# Side-chain requirements of a minibinder against a Marvinbryantia transcriptional regulator

A phenylalanine set among aliphatic side chains marks the site considered here on a helix-turn-helix transcriptional regulator from Marvinbryantia. Its partner is a 68-residue minibinder made of two helices joined by a loop. All structures and changes in binding are computed from predicted interfaces, and none is measured.

Target sequence: MILFHMQEIIRLYHTLPSCASLSIKIHILQILELFFQADCFLENTISSKEKDSQNKLKKVIEYIHENYAGPISLPDLAKICFMSPNYFCHYFKQEIGKPPIAFINEYRIQKACQILTDSELPVSQVALSVGFDNFSYFIRKFREYKNVTPTEYRSHL

Starting binder sequence: MNAEEALERVIKFVKRLKRRFRRFLRRYAGKPGYRRKFREWVRRNFKRLIRIDRLHDRYEELEREERQ

Structure prediction before any mutation:
Amino acid sequence: MILFHMQEIIRLYHTLPSCASLSIKIHILQILELFFQADCFLENTISSKEKDSQNKLKKVIEYIHENYAGPISLPDLAKICFMSPNYFCHYFKQEIGKPPIAFINEYRIQKACQILTDSELPVSQVALSVGFDNFSYFIRKFREYKNVTPTEYRSHL
Amino acid sequence: MNAEEALERVIKFVKRLKRRFRRFLRRYAGKPGYRRKFREWVRRNFKRLIRIDRLHDRYEELEREERQ
């Protein structure tokens, strides 16, 4: 992953010494390889197949938006695209830039923010209403995405 | 420019490119069309990465010269 290599270059610089120059160069070359791989898809070959894939992905996103508050299974998402669950996870990450689970969690947190703003519903009930069945997990994800707790988010309104 | 200065510039440019990529991810990750936008970002930033690579080569040359 490109971001990982950039982080490693910076870390190696700060930890020093003699082998860091070679290790830094290796990471630079790995980023170069990723850039070349990304550029290998030539224009003018956007096919009906690629357009159909974009439409299927849009339907997956719509399904998530309509069903986020309840359980979402990866097999159900994969069926929308006519893919196996394993292949779907790779496809989704490649097209969206993050795994399906991370996308769902982020969307649920965005919806939680709306409810925190629009109501006085207790924070534990907000978590349930957007599809989190583990409150500690919800708090951890909320902090991860918003950098504050849900209570803090609500009080800064 | 000495070897230390060259390496510091490599790291400075890597940090700048990392910041550009994080901004790109915030805007386009999680949306349909990410793959096409990523290719466009790569093409726009390719010269910046080449500059980093060349500067690191210069760092290696300077380091060898300083070792004698």
């Amino acid at each position: 992953m490109i971001l990982f290599h950039m982080q490693e270059i910076i870390r190696l610089y700060h930890t020093l010494p003699s082998c860091a120059s070679l290790s830094i160069k290796i990471h630079i070359l790995q980023i170069l390889e990723l850039f070349f791989q990304a550029d290998c898809f030539l224009e003018n070959t956007i096919s009906s197949k690629e357009k159909d894939s974009q439409n299927k992905l849009k339907k997956v996103i719509e399904y998530i938006h309509e069903n986020y508050a309840g359980p979402i299974s990866l097999p159900d998402l994969a069926k929308i695209c006519f893919m196996s669950p394993n292949y779907f996870c790779h496809y989704f990450k490649q097209e969206i830039g993050k795994p399906p689970i991370a996308f769902i969690n982020e969307y649920r947190i965005q919806k939680a923010c709306q409810i925190l703003t629009d109501s006085e519903l207790p924070v534990s009930q907000v978590a349930l209403s957007v599809g989190f069945d583990n409150f500690s997990y919800f708090i951890r994800k909320f902090r991860e995405y918003k950098n504050v707790t849900p209570t803090e988010y609500r009080s800064h309104l | 420019m000495n070897a230390e200065e060259a390496l510091e510039r490599v790291i400075k440019f890597v940090k700048r490119l990392k910041r550009r990529f994080r901004r790109f991810l915030r805007r386009y990750a999680g949306k349909p069309g990410y793959r096409r936008k990523f290719r466009e970002w790569v093409r726009r930033n390719f010269k910046r990465l080449i500059r980093i690579d060349r500067l690191h080569d210069r760092y290696e040359e300077l380091e060898r010269e300083e070792r004698q």

That phenylalanine, target Phe35, initially meets Trp41, Val42, Phe46 and Leu49 on the binder's second helix, which continues past target Ile28, Lys25 and Ser21. The first helix lies along the target from Ile2 to Tyr13, and the loop reaches target Ile96. Each mutant is built on, and compared with, the best design so far, called the current lead.

## Phe46Met

The predicted effect of Phe46Met is favorable for binding. This second-helix position rests against target Phe35 and Phe36 both before and after the mutation, so the contacts alone do not explain the gain. A flexible methionine may fit against these aromatic rings more easily than another rigid ring does. The mutant becomes the current lead.

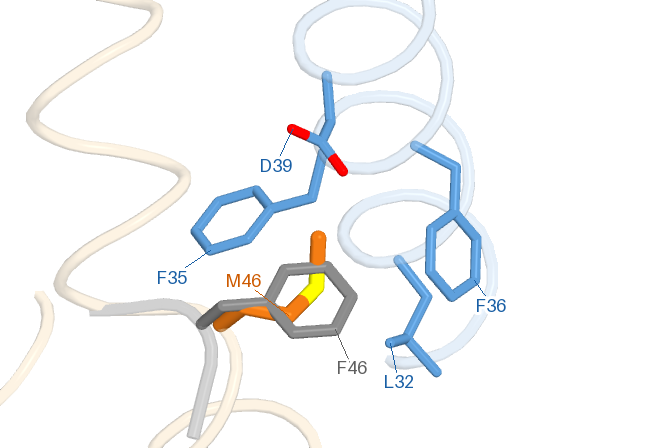
Phe46Met beside target Leu32, Phe35, Phe36 and Asp39, with the old side chain in gray, the new one in orange and target residues in blue. Only one of the repeated predictions is pictured each time, with dashes for its possible hydrogen bonds; the discussion ignores those that don't recur across predictions.

## Glu8Ile/Lys18Tyr

Following Glu8Ile/Lys18Tyr, predicted binding is greatly reduced. In the lead's first helix, Glu8 only grazes target Tyr13, while Lys18 lies against target Leu3 and Met6. The mutant cannot be placed reliably on the target, so its contacts are unknown. A tyrosine ring may fit poorly where a slender lysine lay, but either mutation could be responsible, and neither is kept.

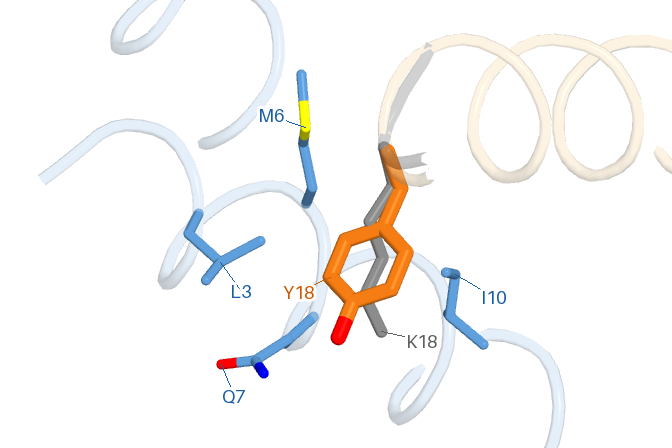
Lys18Tyr overlaid on the earlier design's pose, with target Leu3, Met6, Gln7 and Ile10.

## Lys31Tyr/Tyr59Asn

Grafting Lys31Tyr/Tyr59Asn onto the current lead sharply loosens its modelled grip. Loop residue Lys31 has only marginal contact with target Glu95 and Ile96, and Tyr59, late in the second helix, leans on target Ser21. No dependable arrangement emerges for the mutant. Added bulk in the loop or asparagine's poor helix-forming tendency might contribute, but the two cannot be separated. The lead stands.

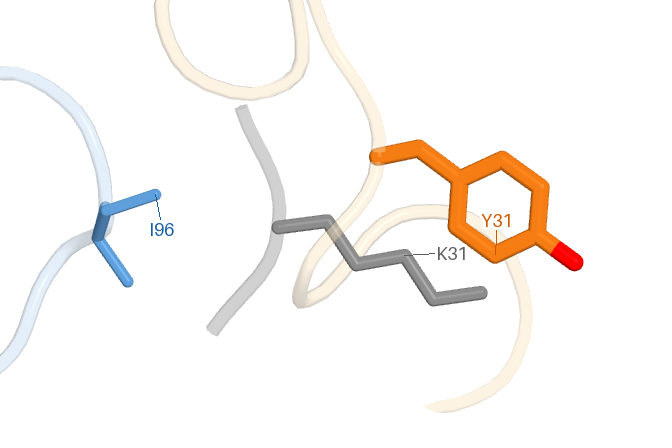
Lys31Tyr superposed on the earlier design's pose, near target Ile96.

## Phe21Leu/Lys31Phe

What Phe21Leu/Lys31Phe is predicted to do to binding is weaken it. On the first helix, Leu21 keeps the phenylalanine's contacts with target Ile2 and Leu3 and adds Met6, while target Leu3 exchanges binder Lys18 for Arg22 and Leu25. Phe31 finds no stable partner, and target Ile96 loses both its backbone hydrogen bond to binder Gly30 and its packing with Tyr34. Disturbance around the loop plausibly outweighs the new contacts, and the pair is dropped.

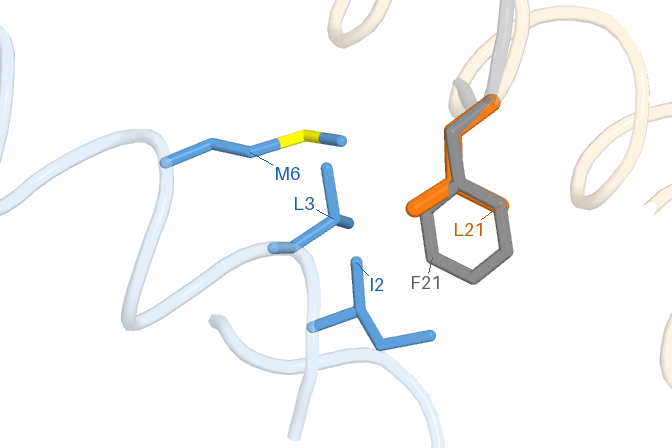
Phe21Leu with target Ile2, Leu3 and Met6, the old binder overlaid on the new pose.

## Ile11Ala/Ala29Gly

The computed effect of Ile11Ala/Ala29Gly is unfavorable. First-helix Ile11 spans target Ile9 and Tyr13, whereas alanine reaches only Tyr13. Loop position 29 stays at the fringe, near target Ile96. Binder Lys18 shifts from target Leu3 to Gln7, and binder Glu8 and Leu25 pick up target Tyr13 and Leu3, respectively. Less buried nonpolar surface or a more mobile loop could account for the loss. Neither mutation is retained.

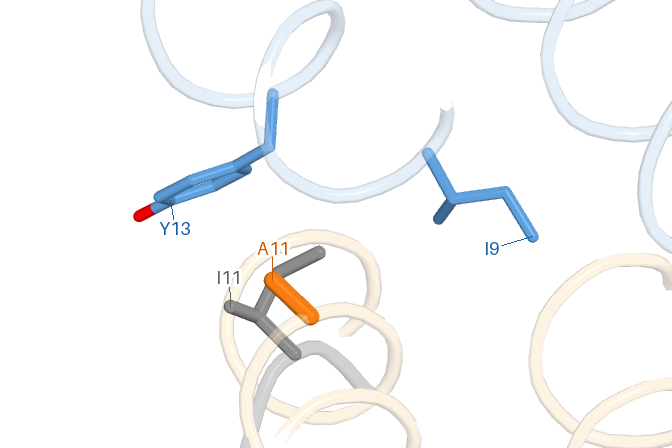
Ile11Ala beside target Ile9 and Tyr13.

## Val14Asp/Arg35Glu

After Val14Asp/Arg35Glu, expected binding falls steeply. In the lead, first-helix Val14 nestles among target Met6, Ile9 and Ile10, and second-helix Arg35 touches target Gln94 and forms a salt bridge with Glu95. The mutant yields no trustworthy complex. Aspartate would bring charge into a nonpolar patch and glutamate would face a like charge, so both are plausible liabilities. The lead is unchanged.

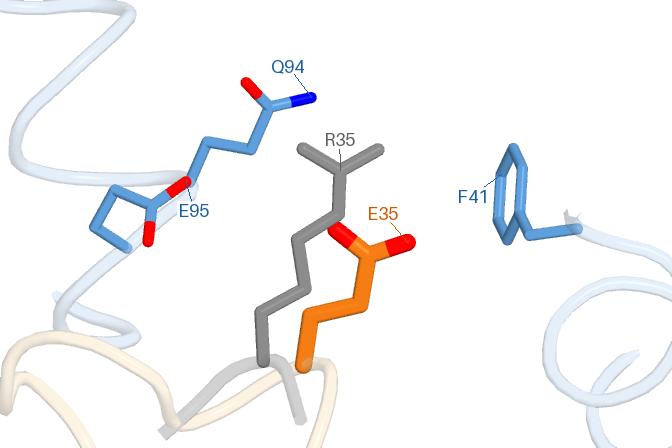
Arg35Glu placed on the earlier design's pose, with target Phe41, Gln94 and Glu95.

## Ala29Tyr/Arg35Asn

Adding Ala29Tyr/Arg35Asn to the current lead leaves its predicted grip about the same. Neither new side chain holds a steady contact, so the salt bridge to target Glu95 disappears, along with the loop alanine's faint touch on target Ile96. Binder Arg39 gains target Phe41, and binder Tyr59 leaves target Ser21. Unless compensation hides its value, the bridge seems dispensable, which suggests that its loss alone does not explain the preceding mutant. The pair is not adopted.

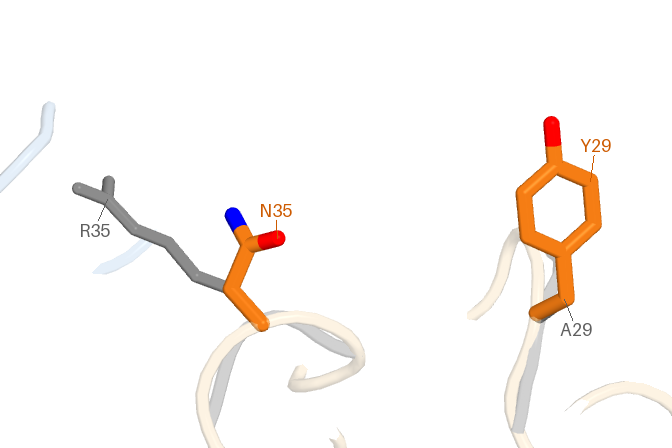
Arg35Asn and Ala29Tyr, with the old binder overlaid on the new pose and no target residue near enough to draw.

## Ile11Val

Ile11Val leaves computed binding essentially as it is. Valine keeps the contact with target Tyr13 and gives up Ile9, just as alanine does. Losing Ile9 is therefore an unlikely explanation for the Ile11Ala/Ala29Gly result, which may instead reflect the deeper truncation or the loop glycine. The lead keeps Ile11.

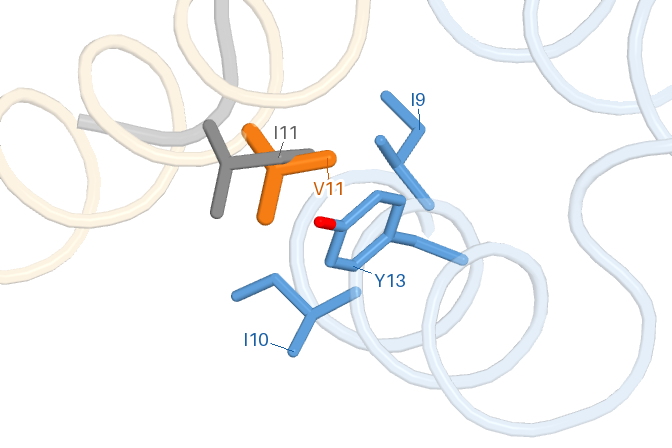
Ile11Val beside target Ile9, Ile10 and Tyr13.

## Leu7Phe/Leu49Ile

The modelled effect of Leu7Phe/Leu49Ile is unfavorable for binding. First-helix position 7 still meets target Tyr13, and second-helix position 49 still meets target Ile31, Leu32 and Phe35. Elsewhere, binder Ile11 loses target Ile9 and binder Tyr59 loses target Ser21, but each loss also occurs in a neutral mutant. The contacts thus offer little explanation, and side-chain shape may matter even where nonpolar character is conserved. Both leucines stay.

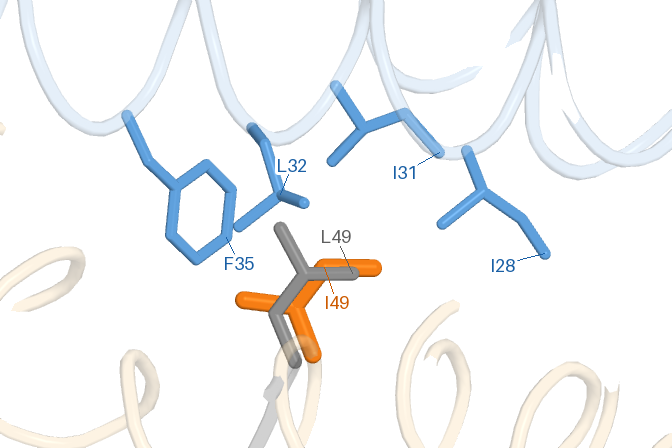
Leu49Ile among target Ile28, Ile31, Leu32 and Phe35.

## Phe38Tyr/Asp53Leu

Following Phe38Tyr/Asp53Leu, both on the second helix, predicted binding is enhanced. Tyr38 preserves the ring's contacts with target Ile2 and Ala38. Asp53 forms a salt bridge with target Lys25 but also lies against the nonpolar Ile28 and Leu32, whereas Leu53 settles on target Ile28 and Leu29. Binder Glu60 takes over the bridge to Lys25.

A reasonable inference is that leucine suits this aliphatic surface better while the target lysine keeps an acidic partner, although a contribution from the tyrosine cannot be excluded. Both mutations join Met46 in the current lead.

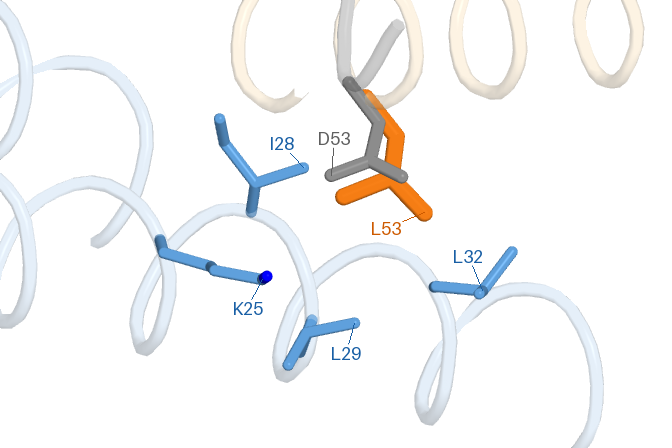
Asp53Leu with target Lys25, Ile28, Leu29 and Leu32.

## Tyr38Leu

Grafting Tyr38Leu onto this lead leaves its expected grip roughly unchanged. Leucine maintains the contact with target Ala38 but no longer reaches Ile2. An aromatic ring appears unnecessary here, which points indirectly to Leu53 as the source of the previous gain. The lead retains Tyr38.

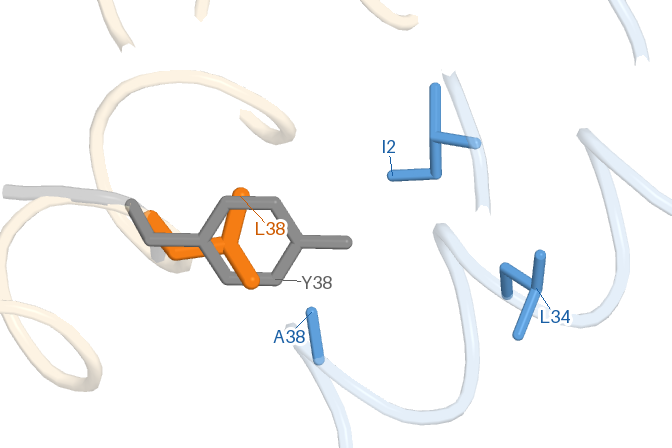
Tyr38Leu near target Ile2, Leu34 and Ala38.

## Lys18Trp/His56Glu

What Lys18Trp/His56Glu does to modelled binding is weaken it severely. Trp18 touches target Met6, as the lysine does in this lead. Second-helix His56 hydrogen-bonds to the backbone of target Ser21 and fits among Ser21, Ile24, Lys25 and Ile28. Glutamate still makes a hydrogen bond to Ser21, but its packing shrinks to Lys25 and Ile28. Binder Val14 also loses target Ile10. The histidine ring may fill a niche that a carboxylate cannot, or tryptophan may displace the first helix. The pair is discarded.

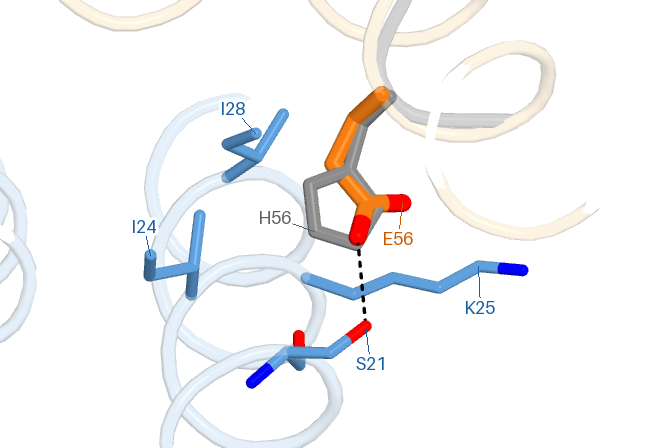
His56Glu among target Ser21, Ile24, Lys25 and Ile28.

## Phe21Tyr

The predicted effect of Phe21Tyr is neutral. Either ring lies against target Ile2 and Leu3, so the added hydroxyl seems to be accommodated without supplying a useful interaction. Phe21 remains in the lead.

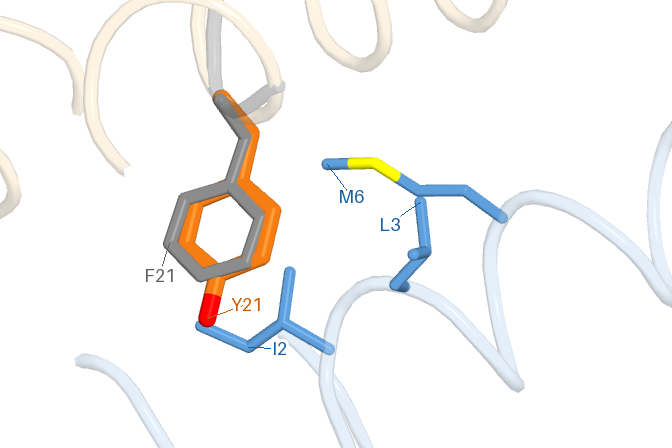
Phe21Tyr beside target Ile2, Leu3 and Met6.

## Arg43Glu/Ile52Met

With Arg43Glu/Ile52Met, both in the second helix, computed binding is reduced. Binder Arg43 forms a salt bridge with the target's own Glu43, and its replacement removes that pairing and puts a negative charge near target Asp39. Met52 contacts target Ile28 just as isoleucine does. Repulsion at this acidic patch is the likelier cause, though it is not tested alone. Neither mutation goes forward.

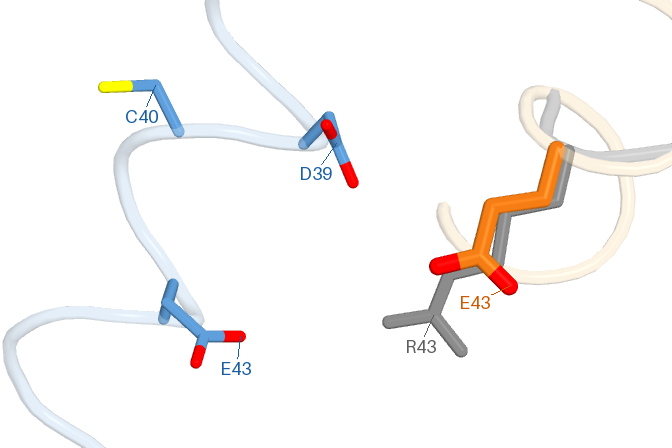
Binder mutation Arg43Glu near target Asp39, Cys40 and Glu43.

## Leu49Arg

Introducing Leu49Arg into the current lead drastically loosens its predicted grip. Leu49 sits against target Ile31, Leu32 and Phe35, and with arginine in its place no credible bound arrangement is found. Here the loss belongs to a single mutation, probably because a long, charged side chain would have to shed water to enter a nonpolar patch. Leucine is kept.

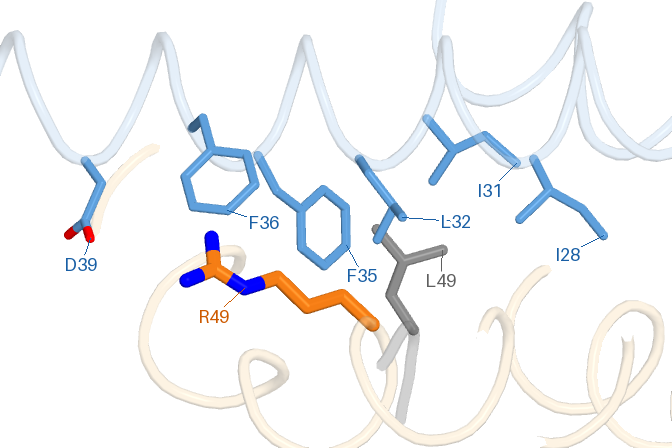
Leu49Arg overlaid on the earlier design's pose, with target Ile28, Ile31, Leu32, Phe35, Phe36 and Asp39.

## Ala29Ile

Ala29Ile leaves expected binding much as it is. The loop alanine skims target Ile96, Gly97 and Lys98, whereas isoleucine rests on Gly97, and binder Pro32 gains a contact with target Ile96. Extra packing at this edge of the interface apparently adds little, and the lead keeps Ala29.

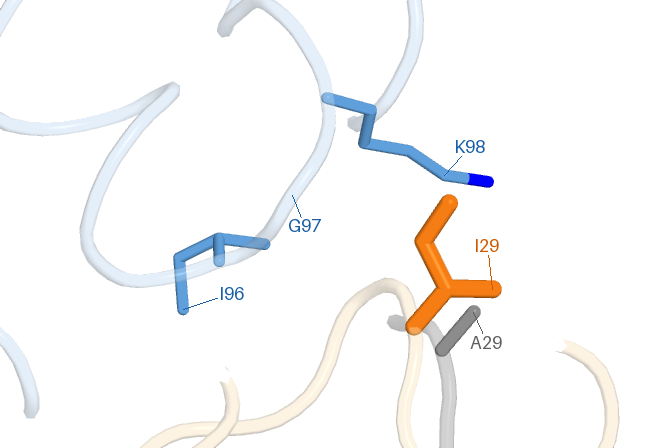
Ala29Ile beside target Ile96, Gly97 and Lys98.

## Val10Asn/Arg22Glu

The computed effect of Val10Asn/Arg22Glu, both on the first helix, is favorable. Val10 scarcely reaches target Ile28, while Asn10 lies against target Tyr13 and hydrogen-bonds to it. Arg22 only brushes target Leu3 and Gln7, while Glu22 packs against Leu3. Binder Ile11 trades target Ile9 for His14, binder Lys18 and Leu53 gain target Gln7 and Lys25, respectively, and binder Tyr59 leaves target Ser21.

The new hydrogen bond is an attractive explanation, since an amide pairs well with a tyrosine hydroxyl, but either mutation may drive the gain. Both enter the current lead.

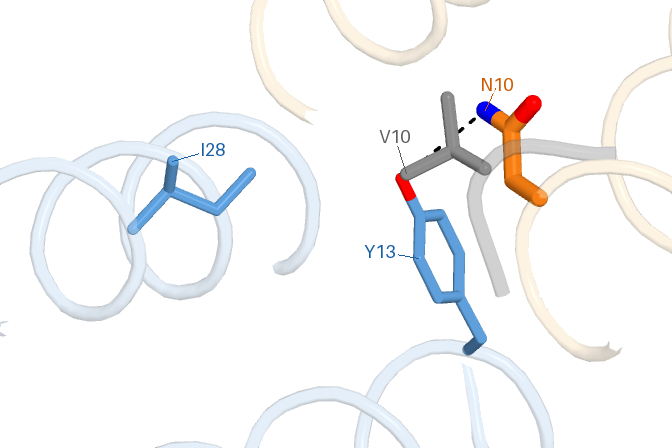
Val10Asn with target Tyr13 and Ile28.

## Lys15Ala/Tyr34Arg

Following Lys15Ala/Tyr34Arg, predicted binding is strongly reduced. Shortening first-helix Lys15 leaves only a trace of its contact with target Ile10. Tyr34, early in the second helix, covers target Glu95, Ile96 and Gly97, whereas arginine makes no lasting contact. Binder Gly30 also loses its backbone hydrogen bond to target Ile96, and binder Arg35 its packing and salt bridge with target Glu95. The tyrosine may brace this whole region, although Lys15Ala could share in the loss. The lead stands.

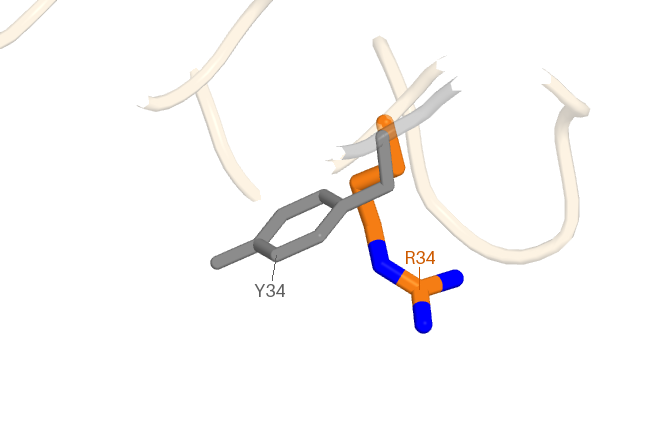
Tyr34Arg, with the old binder superposed on the new pose and no target residue close enough to show.

## The resulting design

The best design overall carries Val10Asn/Arg22Glu/Phe38Tyr/Phe46Met/Asp53Leu. It is predicted to bind far better than the starting binder, and its interface is modelled with confidence.

Final binder sequence: MNAEEALERNIKFVKRLKRRFERFLRRYAGKPGYRRKYREWVRRNMKRLIRILRLHDRYEELEREERQ

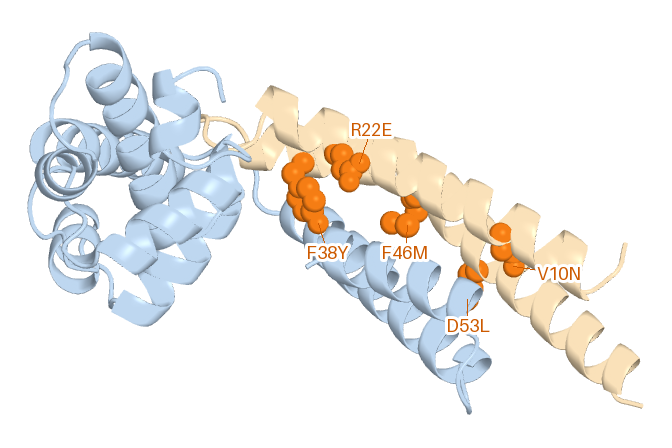
The whole final complex, with the target in pale blue, the binder in pale orange and side chains that differ from the start as orange spheres.

## What this target wants from a binder

The predictions favor a nonpolar second-helix face along the target surface from Ile28 to Phe35. The clearest evidence, from single mutations, supports methionine over phenylalanine at binder position 46 and leucine over arginine at 49. Paired mutations suggest leucine at 53, with binder Asp57 and Glu60 satisfying target Lys25, and a nonpolar side chain at 14 against target Met6, Ile9 and Ile10.

Around this core, again on evidence from pairs, the predictions favor binder Asn10 at target Tyr13 together with Glu22 at target Leu3, His56 beside target Ser21, Arg43 facing the acidic patch at target Asp39, and Tyr34 supporting the backbone hydrogen bond between Gly30 and target Ile96. There is latitude for valine at binder position 11, tyrosine at 21, isoleucine at 29 and leucine at 38.

The changes to avoid are those that put charge into the nonpolar patches, set acidic side chains opposite target Asp39 or Glu95, or detach the binder's loop from target Ile96. Aromatic residues at binder positions 18 and 31 also warrant caution, since every mutant carrying one has weaker predicted binding, although none is examined alone.